Scientist: The target is a RelE/ParE family toxin from a Xanthomonadaceae type II toxin-antitoxin system, possibly just one domain: MAVEWSKQAADERERLFRELDAKNPQAADRQDDAIGTLAGSLDGVASYQRLPDGTHFVPVKGYPVVLLYDRDPATGNATVLDLAPTRSDWKSTA

The starting nanobody, numbered sequentially rather than by an antibody scheme, is: QVQLVESGGGLVQAGGSLRLSCAASGSIFNILLMGWYRQAPGKERELVAAINRSGITYYADSVKGRFTISRDNAKNTVYLQMNSLKPEDTAVYYCNFNVLESSGGPFQLIAYWGKGTPVTVSS

Modelled complex:
């Protein structure tokens, strides 16, 4: 099984990194490492809770980011579809 | 306090169209999924259509090709265009937002629901 990144998710990952890196480079590195580690775990049989539309969501433990993914039942490949920032301590840039 | 307000329901003849709208009355961030459910008398509430942050859509098989969900990100508003309506589409339609929230603790997925808008499709 493989883990793929949609263009949307890859672009969002880079955006989140650059925004945090401008403020705190060590925190940016740790957050991006945590995102990569969680995404890499999808190469196995891991299964997380589903949203009503059938996609999965999984919070990145310890960081204000949620990973959204889908899994192709024919291949078993996971695709990271999006990374969603959380609202607790962040200013909205909508 | 976030409230969802649906509009656009009503009575329509089979083959007709309706457009449902749902808007949040407050400021919401991190809406992971917007959706429309329906509940006919004596039946369980069922997911009809959903749209995520990136615009990816889901449709129940019974409405695929006839219903179109869309969203206006600037207004936190979701729409359901219902075409080629059938008597079997008669139900109360509810909008639903799945939102990731925290009040200083772990993040939780919170579902917000509208009060529902009735749709009746006559013979």
């Amino acid at each position: 099984m493989a883990v793929e990144w949609s263009k949307q998710a890859a672009d969002e990952r880079e955006r989140l990194f650059r925004e945090l890196d401008a403020k705190n480079p060590q925190a940016a590195d740790r957050q991006d490492d945590a995102i990569g580690t969680l995404a890499g775990s999808l190469d196995g049989v891991a299964s997380y809770q589903r949203l009503p539309d059938g996609t999965h969501f999984v919070p990145v433990k310890g960081y204000p980011v949620v990973l959204l993914y889908d899994r192709d039942p024919a291949t078993g490949n996971a695709t990271v579809l999006d990374l969603a920032p959380t609202r607790s301590d962040w200013k909205s840039t909508a | 306090q976030v409230q969802l307000v649906e509009s656009g329901g009503g009575l329509v003849q089979a083959g007709g169209s309706l457009r449902l709208s749902c808007a949040a009355s407050g400021s919401i961030f991190n809406i992971l999924l917007m959706g429309w459910y329906r509940q006919a008398p004596g039946k369980e509430r069922e997911l009809v259509a959903a749209i995520n942050r990136s615009g990816i859509t889901y449709y129940a098989d019974s409405v695929k090709g006839r219903f179109t969900i869309s969203r206006d990100n600037a207004k936190n508003t979701v729409y359901l265009q219902m075409n080629s309506l059938k008597p079997e589409d008669t139900a109360v339609y509810y909008c639903n937002f799945n939102v990731l929230e925290s009040s200083g603790g772990p993040f939780q997925l919170i579902a917000y629901w509208g009060k529902g808008t009735p749709v009746t499709v006559s013979s």

Where does it sit?

Colleague: Across the target's strands and the loops around P52 and T86, using all three CDRs. Every structure and binding effect here is computed, and none has been tested experimentally.

Scientist: What happens with L to Y at position 33 and R to G at 53? The binder's L33 rests on the target's P52 and D53, while its R53 forms a salt bridge with D82 and touches A84.

Colleague: Predicted binding is about unchanged, so the start remains the working design. In a different pose, Y33 meets the target's F57 and L68 and hydrogen-bonds to D82, perhaps offsetting the contacts that G53 loses.

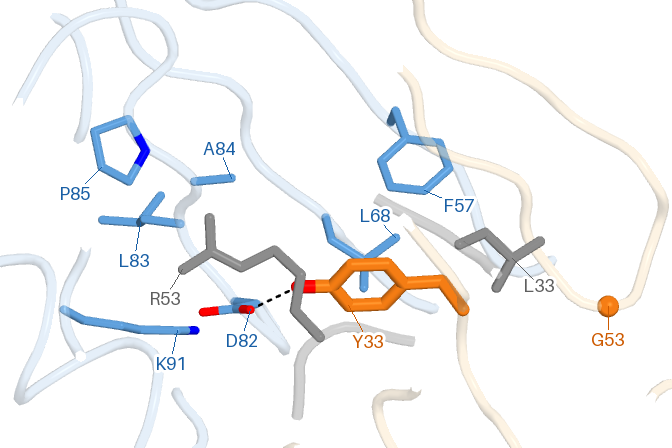
L to Y at 33 and R to G at 53 near the target's F57, L68 and D82, with old side chains gray, new ones orange and target residues blue. The close-ups each come from a single predicted structure, whose polar contacts are dashed; the description keeps to bonds found in a majority of the models.

Scientist: And N to Q at 30 with N to K at 52? N30 hydrogen-bonds to the target's P85 backbone and touches T86; N52 has no steady partner.

Colleague: The score is level. K52 gains a salt bridge to the target's D53 and a hydrogen bond to T55, but Q30 only leans on P85. Gain and loss may cancel.

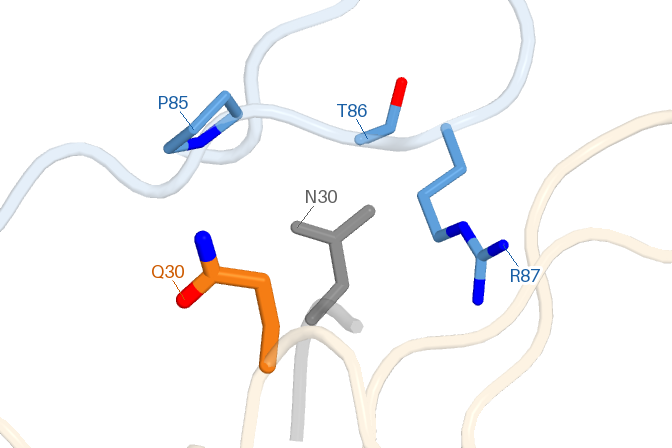
N to Q at 30, beside the target's P85, T86 and R87.

Scientist: Suppose that P85 partner changes N to Y at 30, with S to Y at 102, which has no steady contact?

Colleague: That candidate underperforms in silico. Its placement is uncertain, so contacts cannot tell us which tyrosine matters.

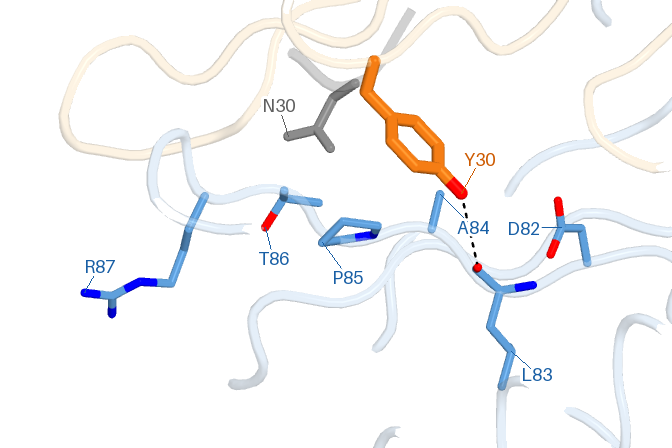
N to Y at 30, with target residues D82 through R87.

Scientist: What about N to S at 30, A to F at 50 and L to M at 109? Besides N30's hold on P85 and T86, A50 grazes the target's D53, and L109 lies against L51 and F57.

Colleague: The predicted effect is neutral. With no reliable pose, that is thin evidence that these swaps are tolerated.

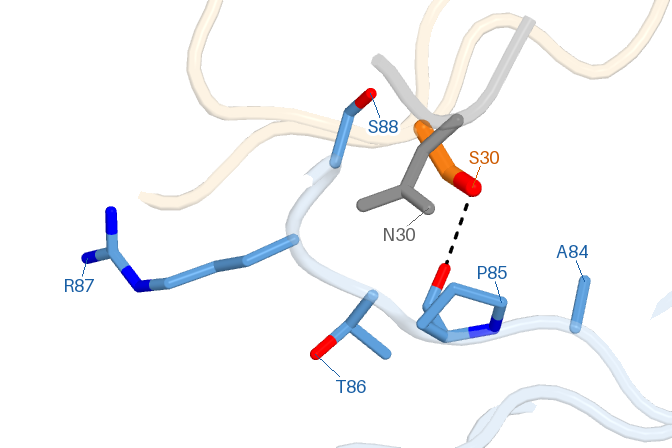
N to S at 30, near the target's A84 through S88.

Scientist: Take R to I at 53, the partner of D82 and A84, with L to Q at 100, which touches the target's V66.

Colleague: Predicted binding is weaker, and the pose is unresolved. Losing either a charge pair or a nonpolar contact could be responsible.

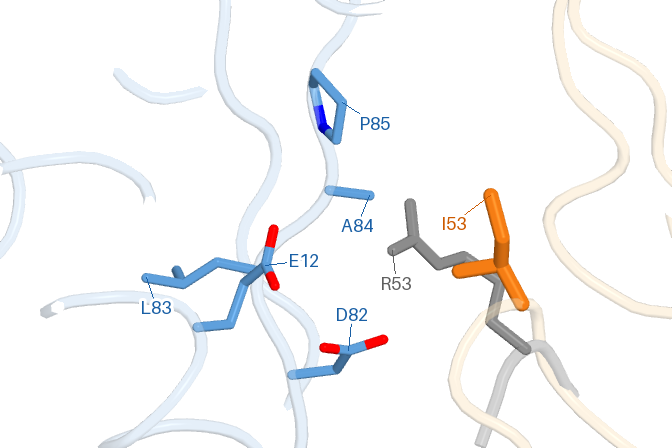
R to I at 53, with the target's E12, D82 and A84.

Scientist: How about F to S at 29 and N to R at 98? They currently meet the target's R87 and P52, respectively.

Colleague: This is inferior by the score, with no dependable pose. Removing a ring or crowding P52 might hurt, but the two aren't separated.

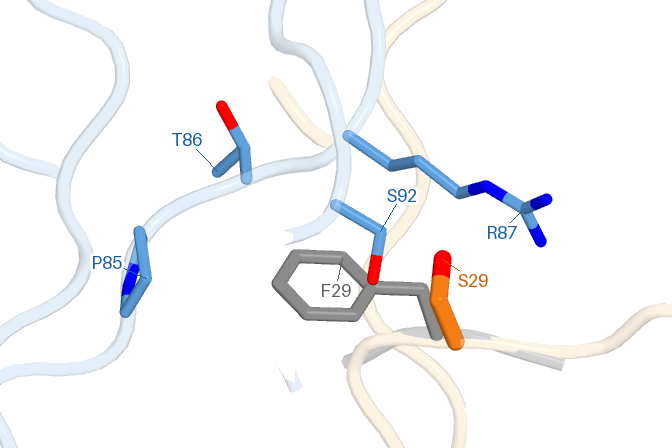
F to S at 29, overlaid on the earlier design's pose near the target's T86 and R87.

Scientist: And S to G at 27, where serine has no lasting target contact?

Colleague: Essentially no predicted change. Glycine makes no lasting contact either, which probably explains it.

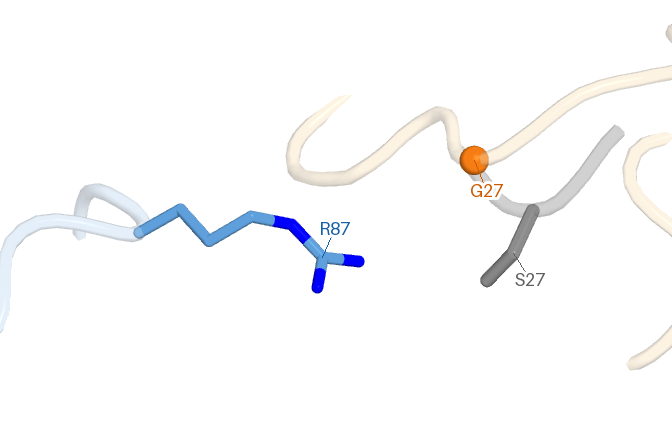
S to G at 27, with the target's R87.

Scientist: What does L to H at 100 do alone, at the contact with V66?

Colleague: The predicted effect is negative. No clear pose emerges, but a polar ring plausibly suits valine less well than leucine does.

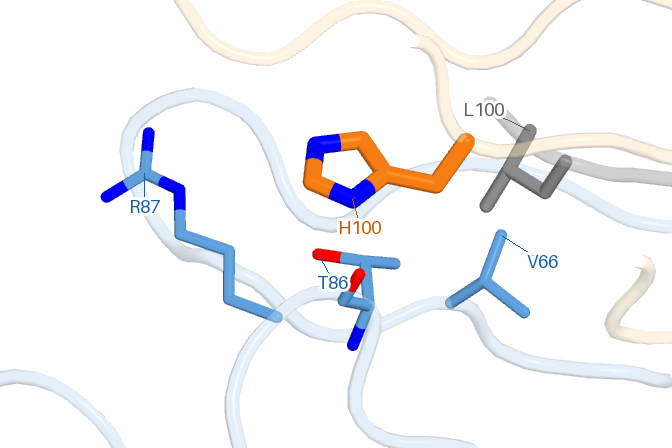
L to H at 100, with the target's V66, T86 and R87.

Scientist: And L to K at 100, facing that same valine?

Colleague: It underperforms in silico, again without a trustworthy pose. Glutamine, histidine and lysine all appear in weaker predictions, suggesting this spot prefers a nonpolar side chain.

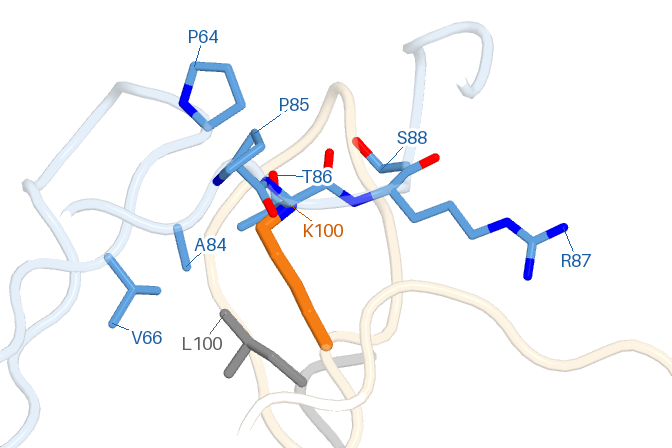
L to K at 100, overlaid on the earlier design's pose near the target's P64, V66 and T86.

Scientist: Consider F to Y at 29, N to W at 30 and S to T at 54. The originals touch the target's R87, its P85 and T86, and its Q8, in that order.

Colleague: Modelled binding comes out weaker. Tryptophan may be too bulky, but three swaps and an uncertain pose leave the cause open.

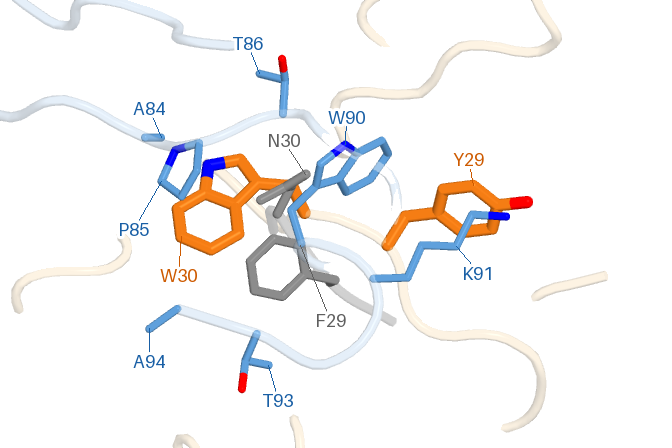
N to W at 30 and F to Y at 29, near the target's P85, T86 and W90.

Scientist: What of Y to L at 58, where the ring sits against the target's D53?

Colleague: It ties by the score. The pose is doubtful, though the tie hints that the ring contributes little.

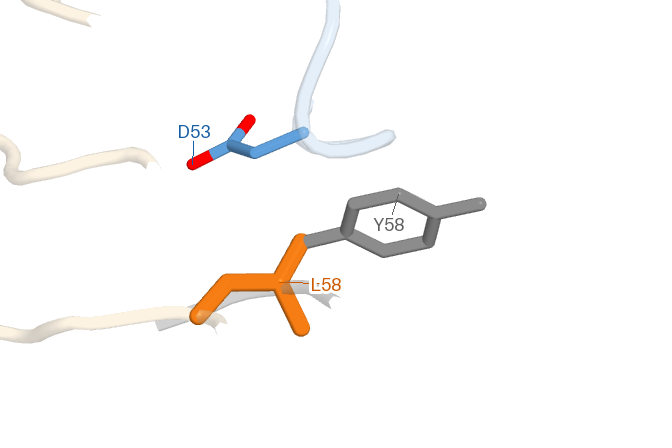
Y to L at 58, with the target's D53.

Scientist: And S to P at 27, the serine without a steady partner?

Colleague: The predicted effect is negligible. The placement is too uncertain to say why.

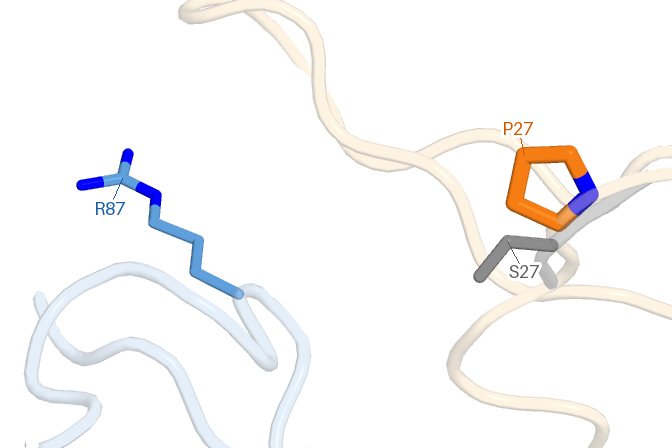
S to P at 27, with the target's R87.

Scientist: How do L to Y at 32, L to Q at 33 and S to L at 102 fare? L32 touches the target's L51, L33 covers P52 and D53, and S102 is unengaged.

Colleague: Together they are inferior by the score, so the start is still the working design. There is no convincing pose; disturbed leucine packing around L51 and P52 is one possible cause.

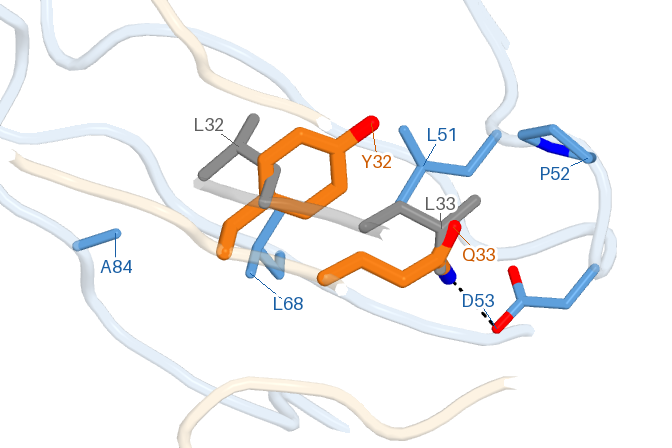
L to Y at 32 and L to Q at 33, near the target's L51, P52 and D53.

Scientist: What about N to Q at 52, which lacks a steady contact, and Y to R at 58, which rests on D53?

Colleague: Predicted binding is much stronger, and this becomes the working design. Q52 hydrogen-bonds to the target's D53 and T55. R58 bonds to T55 and the D53 backbone and forms a salt bridge with D70. Elsewhere, L33 gains L51 and S54 gains D82, while N30 loses T86. Long hydrogen-bond donors probably suit this acidic, polar patch, though neither swap can claim the gain alone.

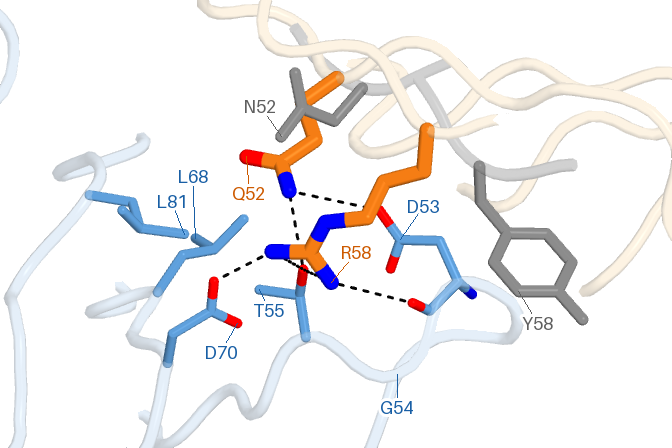
Y to R at 58 and N to Q at 52, with the target's D53, T55 and D70.

Scientist: On that background, what about N to L at 30? The asparagine touches P85 and bonds to its backbone.

Colleague: It outperforms the working design in silico and replaces it. L30 gives up the hydrogen bond and nestles against the target's A84 and T86, whose methyl groups likely suit leucine. L32 also reaches F57, and R58 adds a salt bridge to D53.

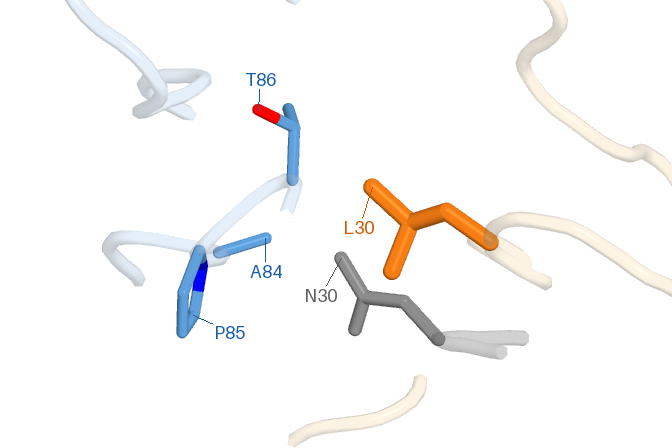
N to L at 30, with the target's A84, P85 and T86.

Scientist: Then L to F at 30, L to Y at 32 and R to S at 58? L30 touches A84 and T86, L32 touches L51 and F57, and R58 engages D53, T55 and D70.

Colleague: The predicted effect is strongly negative, so all three are dropped. The pose shifts: F30 moves to P85, Y32 moves to A84, S58 only brushes D53, and S54 loses D82. Lost arginine bonds and displaced leucine packing could both contribute.

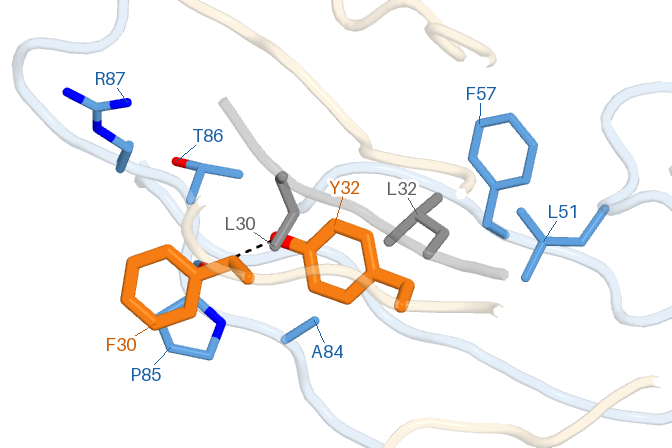
L to Y at 32 and L to F at 30, with the target's L51, F57, A84 and P85.

Scientist: And S to M at 27, S to I at 54 and S to Q at 102? Only S54 has a steady contact, with the target's D82.

Colleague: The candidate is superior by the score and becomes the working design. I54 lies against Q8 and D82, and its backbone hydrogen-bonds to Q8. M27 just skims K91 and S92, and Q102 stays unengaged. The contacts point toward position 54, but no single swap confirms that.

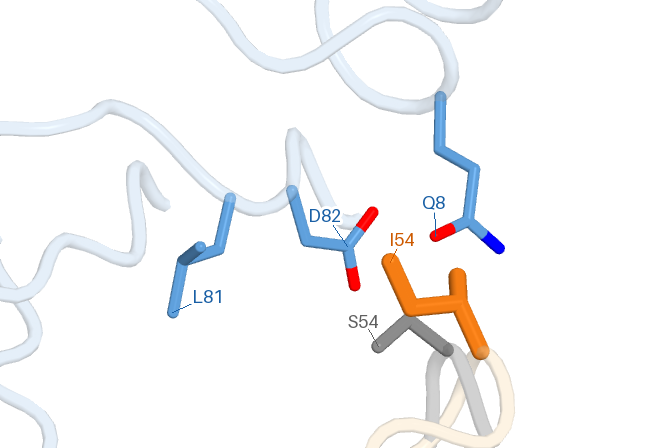
S to I at 54, with the target's Q8, L81 and D82.

Scientist: Which design leads overall?

Colleague: That one, with a confidently modelled interface and far stronger predicted binding than the start. It carries M27, L30, Q52, I54, R58 and Q102: QVQLVESGGGLVQAGGSLRLSCAASGMIFLILLMGWYRQAPGKERELVAAIQRIGITRYADSVKGRFTISRDNAKNTVYLQMNSLKPEDTAVYYCNFNVLEQSGGPFQLIAYWGKGTPVTVSS

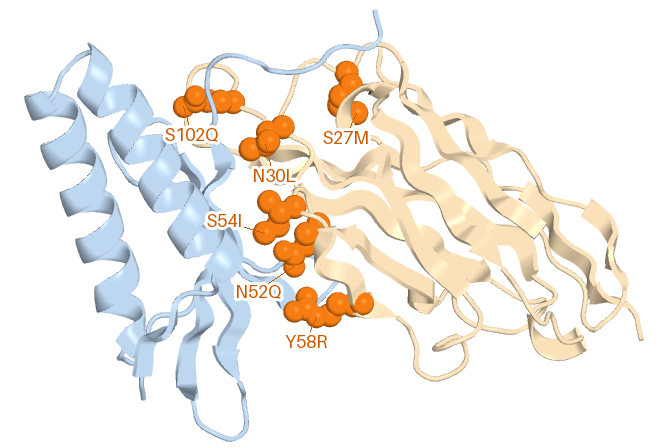
The final complex, with the target pale blue, the binder pale orange and side chains that differ from the start as orange spheres.

Scientist: So what does this target want from a binder?

Colleague: The predictions favor nonpolar packing bordered by polar bonds. Binder leucines 32, 33, 100 and 109 cover the target's L51, P52, F57 and V66. L30 meets A84 and T86, and F107 meets P59 and T86.

In CDR2, they favor long donors: Q52 toward the target's D53 and T55, R58 toward the D53 backbone, and R53 toward E12 and D82. R58's salt bridges do not persist in the final model, so they are less certain. I54 fits against Q8 and D82, while positions 27 and 102 contribute little direct contact.

The clearest thing to avoid is a polar or charged residue at 100. Aromatics at 30 or 32 and serine at 58 also look unfavorable, though they appear only alongside other swaps.